Student: The target, a winged helix-turn-helix domain-containing protein, has a phenylalanine in a loop at one end of the binding site. How does a helical minibinder of 94 residues meet it?

The target sequence is MKTTQKDRIINYIRQFGSITSWEAYQDLGVMQLGARIDQLKKDGYEFTTEWVQKKNRFGEDVSFKKYYLLDMVAENMSHIPRID

The starting binder is STFTEADVEETAENLEQIAAMMYEGVNPDDISPRALRRIERERRRLGREFRRALREIAAPADRLDDDETDARILVAYQVFLSRFTRAADRILAA

Tutor: That residue is the target's F58, and the binder surrounds it with A20, Y23, V26, I31, I39 and F84. Elsewhere, the binder's first helix covers the target's W22 and Y25, while its third lies across the target's M31 and Q32. Every structure and binding effect here is inferred by computation, not observed. Each mutant is compared with the baseline, the best design up to that point.

Student: What happens with P28E/D67K/F84I?

Tutor: Predicted affinity decreases sharply, and the model finds no reliable way to dock the mutant. In the baseline, binder D67 forms salt bridges with the target's K2 and R8, so lysine there would face like charges. Binder F84 rests against the target's F58, and P28 grazes that same loop. Charge reversal is a plausible culprit, but the three effects cannot be separated.

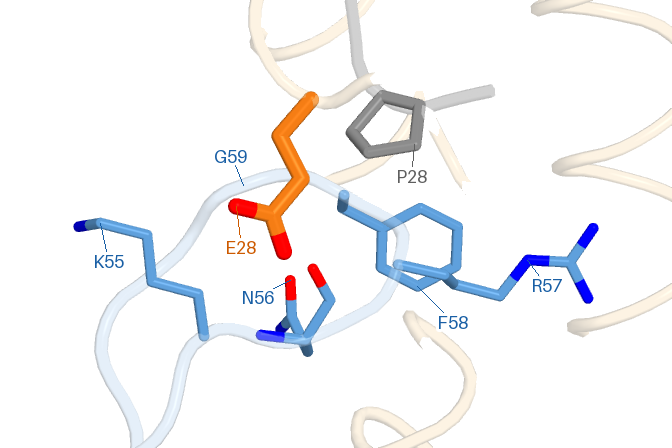
P28E beside the target's R57, F58 and G59, with the old side chain gray, the new one orange and target residues blue. In every panel, a dashed line is a polar contact in that particular model; the discussion ignores those that don't recur across predictions.

Student: And A20S/R43K/Y77R?

Tutor: This mutant is far less likely to bind, by the model, and its placement is uncertain. Binder A20 sits against the target's N56 and F58, R43 pairs with the target's E60, and Y77 covers the target's Y25 and M31. Lysine keeps the charge, but serine and arginine bring polarity to largely nonpolar contacts, which may be the greater cost.

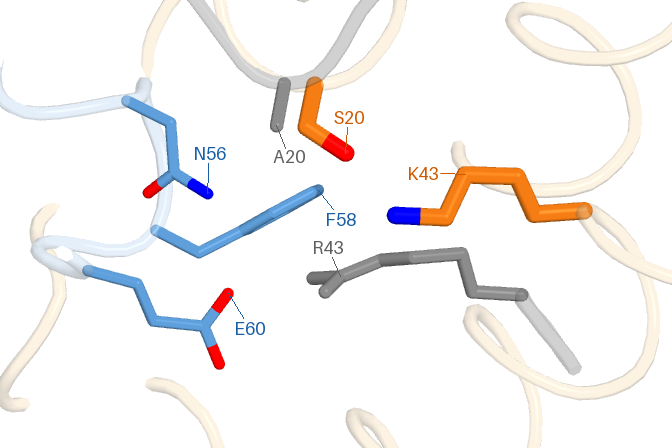
A20S and R43K with the target's N56, F58 and E60.

Student: How does Y23N/D66N/I73L/F84L fare?

Tutor: The predicted effect is strongly negative, again without a dependable complex. Neutralizing binder D66 removes the charge that pairs with the target's R36. The other substitutions shrink two rings beside the target's F58 and reshape a side chain against its M31 and Q32. Any of these could contribute.

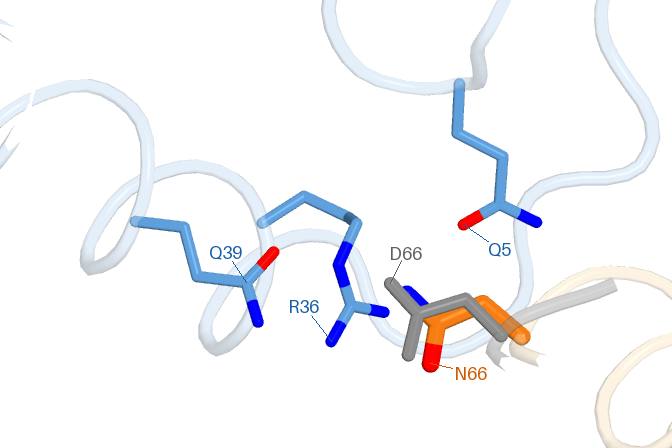
D66N near the target's Q5, R36 and Q39.

Student: What about T69S/I73Q/F84I, all in the third helix?

Tutor: It is predicted to diminish binding. Binder Q73 hydrogen-bonds to the target's Q32 but gives up isoleucine's packing against M31 and Q32. Neither S69 nor I84 of the binder keeps steady contact. Binder E10 gains contacts with the target's Q32 and G34, while binder L15 leaves the target's M31. The new contacts apparently fail to repay the lost nonpolar ones.

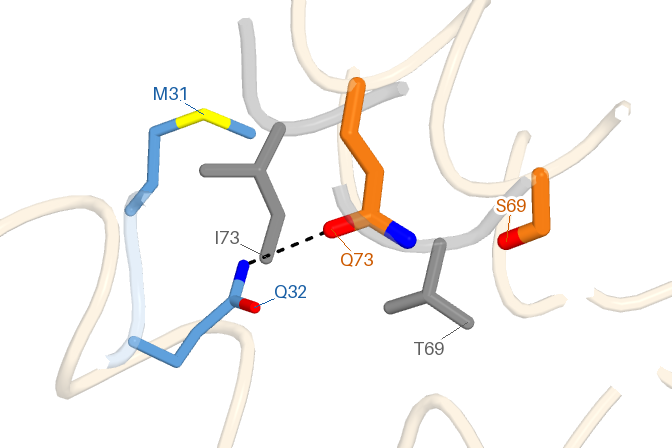
I73Q and T69S beside the target's M31 and Q32.

Student: What does M21E do alone?

Tutor: Predicted affinity decreases. This first-helix methionine lies among the target's W22, K54, N56, V62 and F64. Glutamate still reaches W22, makes a salt bridge with K54 and gains a backbone hydrogen bond to R57, but loses the other three. Binder A20 also loses its backbone bond to the target's R57. A charge seems a poor exchange in these greasy surroundings.

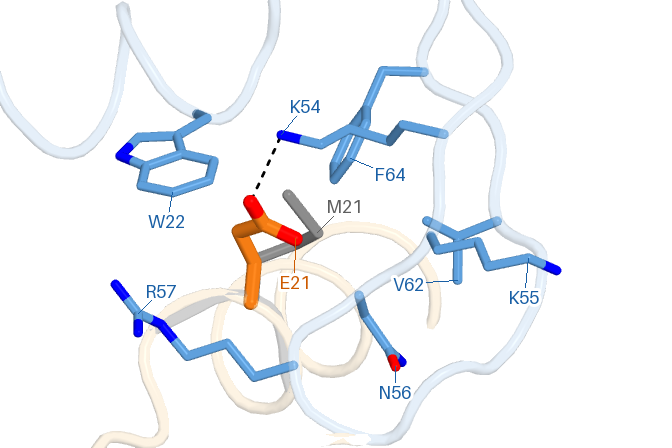
M21E among the target's W22, K54, N56, R57, V62 and F64.

Student: Take F3M/I18F/E40R/G47V. What is the prediction?

Tutor: Predicted affinity increases, and this becomes the baseline. Binder F18 keeps the target's W22 and Y25 and trades F64 for S21, placing a ring beside two aromatic rings. In the second helix, R40 forms a salt bridge with the target's E60, which glutamate would tend to repel. Binder M3 keeps the contact with the target's Q32, and V47 makes no lasting contact. The ring and the charge pair are both plausible contributors, though this mutant isolates neither.

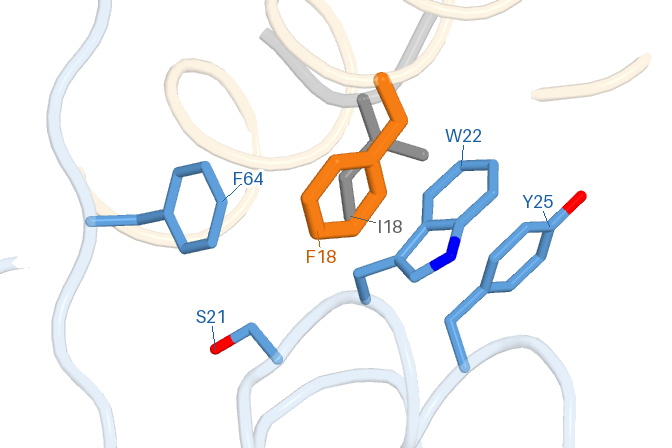
I18F with the target's S21, W22, Y25 and F64.

Student: Does R63D matter?

Tutor: Predicted affinity is essentially unchanged, so the baseline stands. Neither side chain at this binder loop position stays in touch with the target, which probably explains why reversing the charge matters so little.

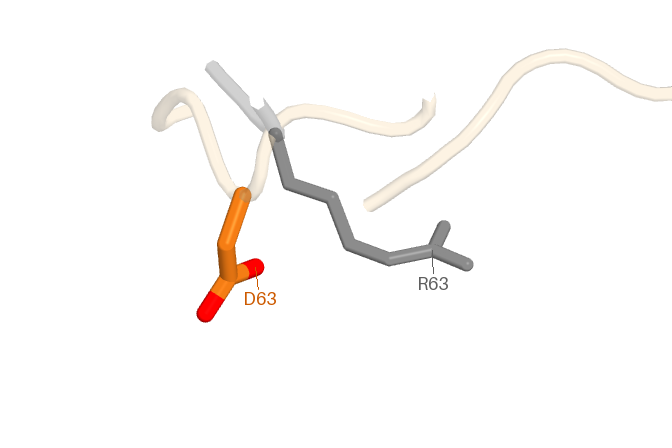
R63D, with no target residue close enough to draw.

Student: What about V26P, in the loop after the first helix?

Tutor: It is predicted to boost binding and is carried forward. Valine lies against the target's R57 and F58 and makes a backbone hydrogen bond to R57, whereas proline only brushes R57. Elsewhere, binder M21 regains the target's V62, and binder D66 meets the target's Q5. The local contacts do not explain the gain; proline may stiffen the loop in a useful shape.

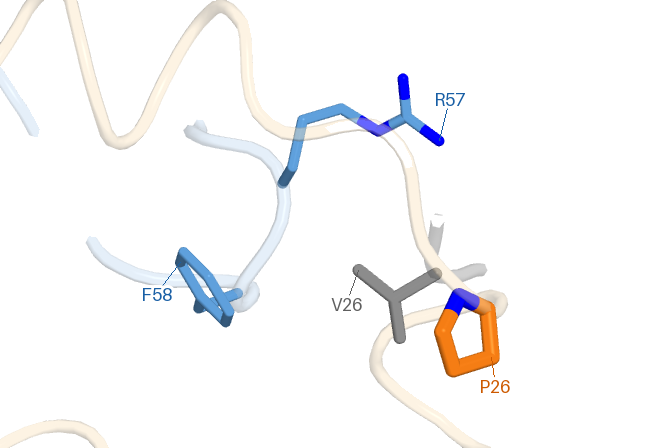
V26P beside the target's R57 and F58.

Student: And L15Y/A20I/M22Q, in the first helix?

Tutor: The predicted effect is positive, so all three enter the baseline. Binder Y15 keeps leucine's contact with the target's M31, reaches its Y25 and hydrogen-bonds to the M31 backbone. Binder I20 fits against the target's N56, R57 and F58, though without alanine's backbone bond. Binder Q22 stays on the target's W22 and adds a hydrogen bond to its Y25. Adding polar bonds while keeping the packing may be what helps, but the credit belongs to the set.

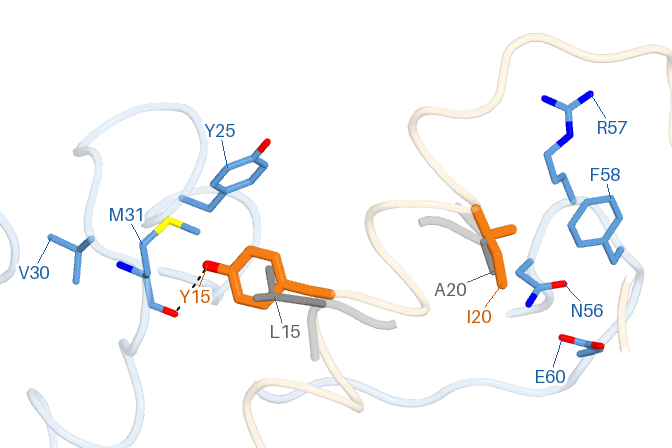
A20I and L15Y with the target's Y25, M31, N56, R57 and F58.

Student: What comes of D7L/Q22L/R43Y/D66E?

Tutor: By the model, it is much less likely to bind, and no trustworthy arrangement emerges. Leucine cannot make binder Q22's hydrogen bond to the target's Y25, and tyrosine cannot make binder R43's salt bridge to the target's E60. D66E lengthens the acid facing the target's R36, while binder D7 is only peripheral. The lost polar pairings may account for the drop.

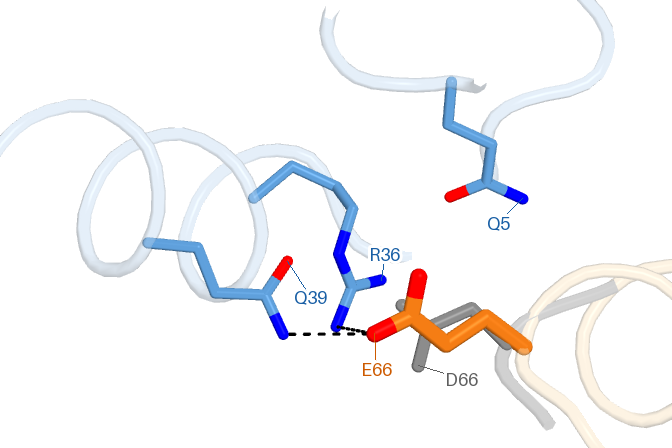
D66E near the target's Q5, R36 and Q39.

Student: How about T11R/F18M/F84Y?

Tutor: Predicted affinity decreases steeply, with no convincing docked structure. The binder loses its ring against the target's S21, W22 and Y25, gains a hydroxyl beside the target's F58, and puts a long charged side chain near the target's Q32. Which matters most is unresolved.

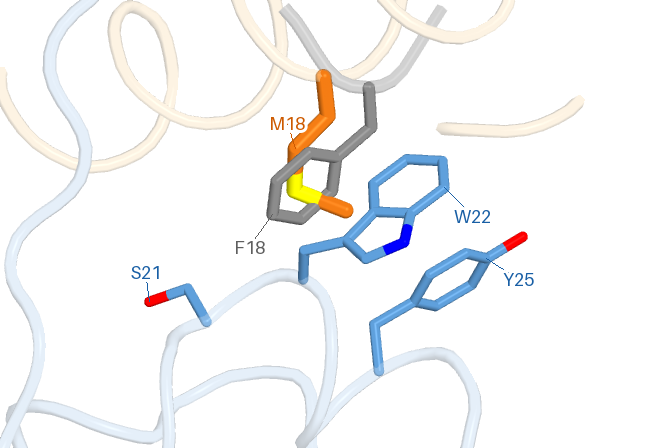
F18M beside the target's S21, W22 and Y25.

Student: What does F18Q do by itself?

Tutor: It is predicted to diminish binding greatly. Glutamine keeps the target's W22 but loses S21 and Y25, and a new contact from binder L74 to that Y25 does not compensate. As a lone substitution, it is good evidence that this patch prefers a broad nonpolar face to a flexible amide.

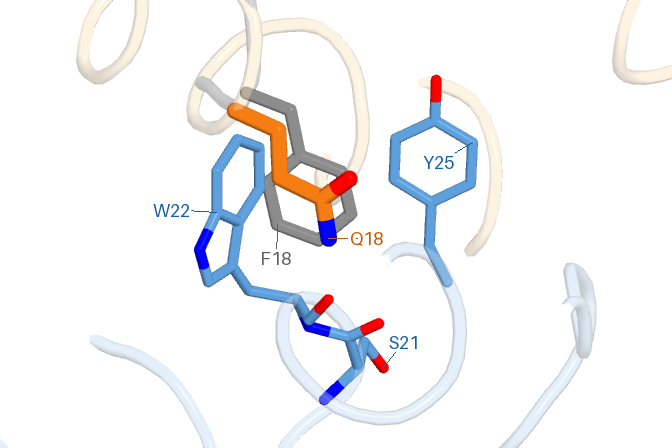
F18Q with the target's S21, W22 and Y25.

Student: And M21Y?

Tutor: The predicted effect is neutral, and methionine stays. In this baseline, binder M21 leans only on the target's W22, and tyrosine does likewise. Taken with M21E, this suggests that a bulky uncharged residue suits the position, although glutamate had different surroundings.

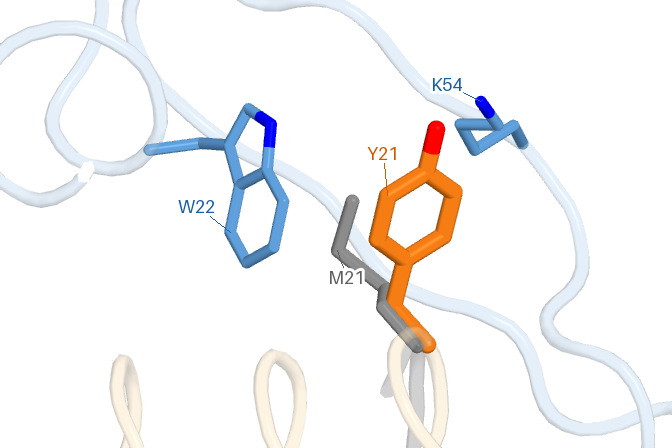
M21Y near the target's W22 and K54.

Student: What is predicted for S1D/Y15F/F18V/D67E?

Tutor: The mutant is less likely to bind, by the model. Binder F15 still touches the target's Y25 and M31 but lacks the hydroxyl for the backbone bond. Binder V18 keeps the target's W22 and Y25 but loses S21. Binder E67 retains the salt bridge to the target's R8 without the hydrogen bond to Q5, while D1 gains one to the target's Q39. Several small losses may add up.

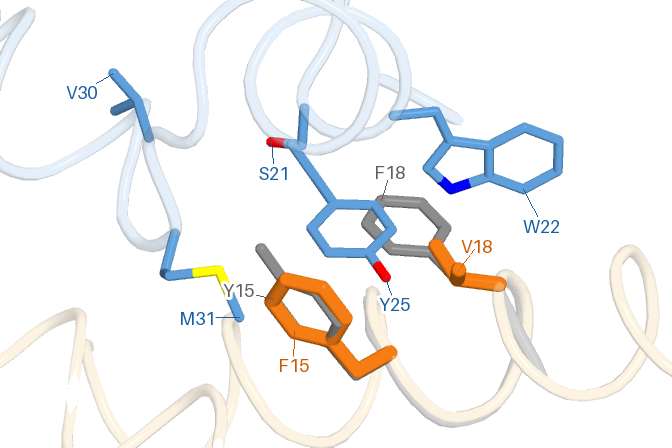
F18V and Y15F with the target's S21, W22, Y25 and M31.

Student: Does N27E change anything?

Tutor: Predicted affinity holds about level, and the substitution is not kept. Glutamate in this binder loop only skims the target's R57, and binder Y23 stops resting against that arginine. An opposite charge nearby need not form a salt bridge.

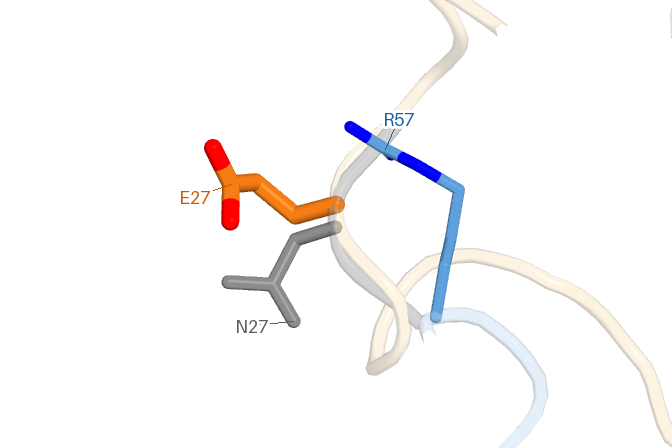
N27E near the target's R57.

Student: What about Q17M/F18M/E24R/I73Y?

Tutor: The predicted effect is heavily negative. Binder M17 touches the target's V62 and F64 but loses glutamine's hydrogen bond to N56. Binder R24 brings a like charge near the target's R57, from which binder I20 and Y23 withdraw their packing. Binder M18 and Y73 keep the same partners as their predecessors, so the contacts explain the size of the drop only in part.

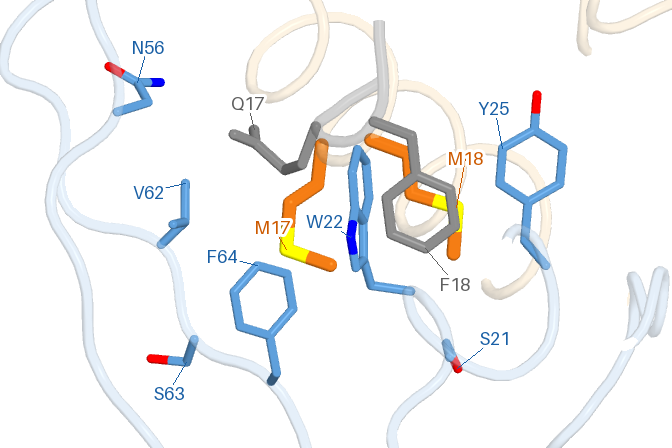
F18M and Q17M with the target's S21, W22, Y25, N56, V62 and F64.

Student: And E24Q/G25R/R40D/D70L?

Tutor: Predicted affinity decreases drastically, and the model cannot settle on a complex. Binder D70 hydrogen-bonds to the target's Q5, Q32 and M31 backbone, which a leucine side chain cannot do. R40D sets an acid against the target's E60. Binder G25 bonds through its backbone to the target's R57, with E24 close by, and arginine may distort that loop. Each is a possible cause.

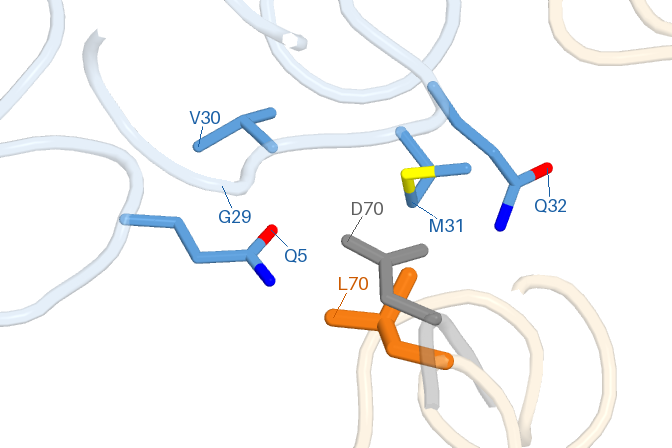
D70L, laid onto the baseline's pose, with the target's Q5, M31 and Q32.

Student: How does Y15Q/I73S/F84L do?

Tutor: It is predicted to diminish binding severely. Binder Q15 and S73 only graze the target's M31, and L84 has no stable contact with its F58. Binder Y23 and P26 also loosen their hold on the target's R57. Smaller side chains seem to leave both hydrophobic patches poorly covered, despite some new contacts elsewhere.

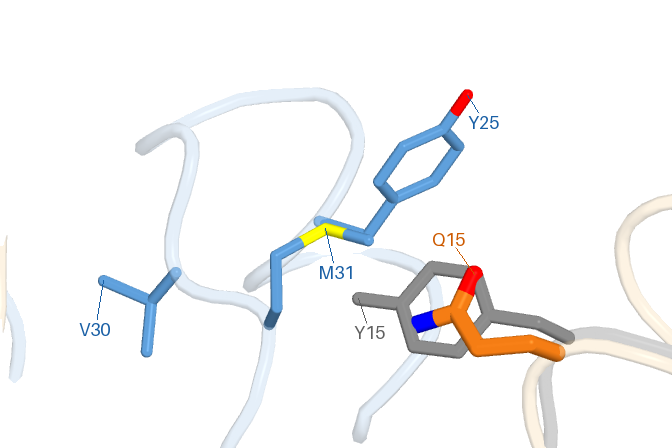
Y15Q beside the target's Y25, V30 and M31.

Student: What happens with Y23F?

Tutor: Predicted affinity hardly moves, so tyrosine stays. Phenylalanine keeps the contact with the target's F58 and the backbone hydrogen bond to R57, though it no longer lies against that arginine. The hydroxyl appears dispensable here.

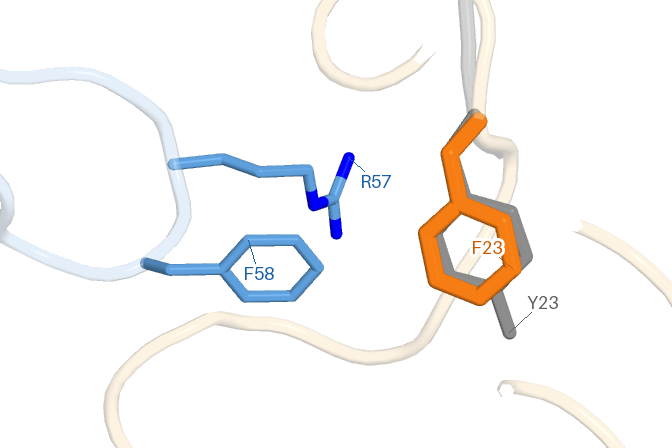
Y23F with the target's R57 and F58.

Student: Which design comes out best overall?

Tutor: The one carrying F3M/L15Y/I18F/A20I/M22Q/V26P/E40R/G47V. Its predicted affinity is far above that of the start, and the model is confident about its interface.

Its sequence is STMTEADVEETAENYEQFAIMQYEGPNPDDISPRALRRIRRERRRLVREFRRALREIAAPADRLDDDETDARILVAYQVFLSRFTRAADRILAA

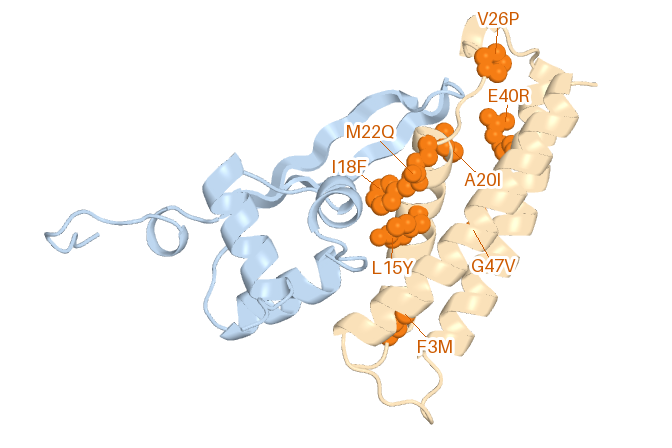
The whole final complex, with the target pale blue, the binder pale orange and side chains that differ from the start as orange spheres.

Student: So what does this target want from a binder?

Tutor: The predictions favor nonpolar cover for its exposed hydrophobic residues, edged with polar partners. Against the target's W22 and Y25, they favor phenylalanine at binder position 18, a bulky uncharged residue at 21 and a hydrogen-bonding glutamine at 22. Around the target's M31, the favored design uses Y15, I73 and L74, with D70 bonding to the backbone and neighboring glutamines.

The target's F58 is enclosed by binder I20, I31, L36, I39, F84 and a ring at 23, while the binder loop containing P26 offers backbone bonds to the target's R57. The favored charges are complementary: binder R40 and R43 face the target's E60, and binder D66 and D67 face its R36 and R8.

The predictions argue against glutamine at binder position 18 and glutamate at 21. Reversing the paired charges, shrinking the side chains over the target's M31 and F58, and removing the hydroxyl of binder Y15 also look best avoided, though that evidence comes only from combined substitutions.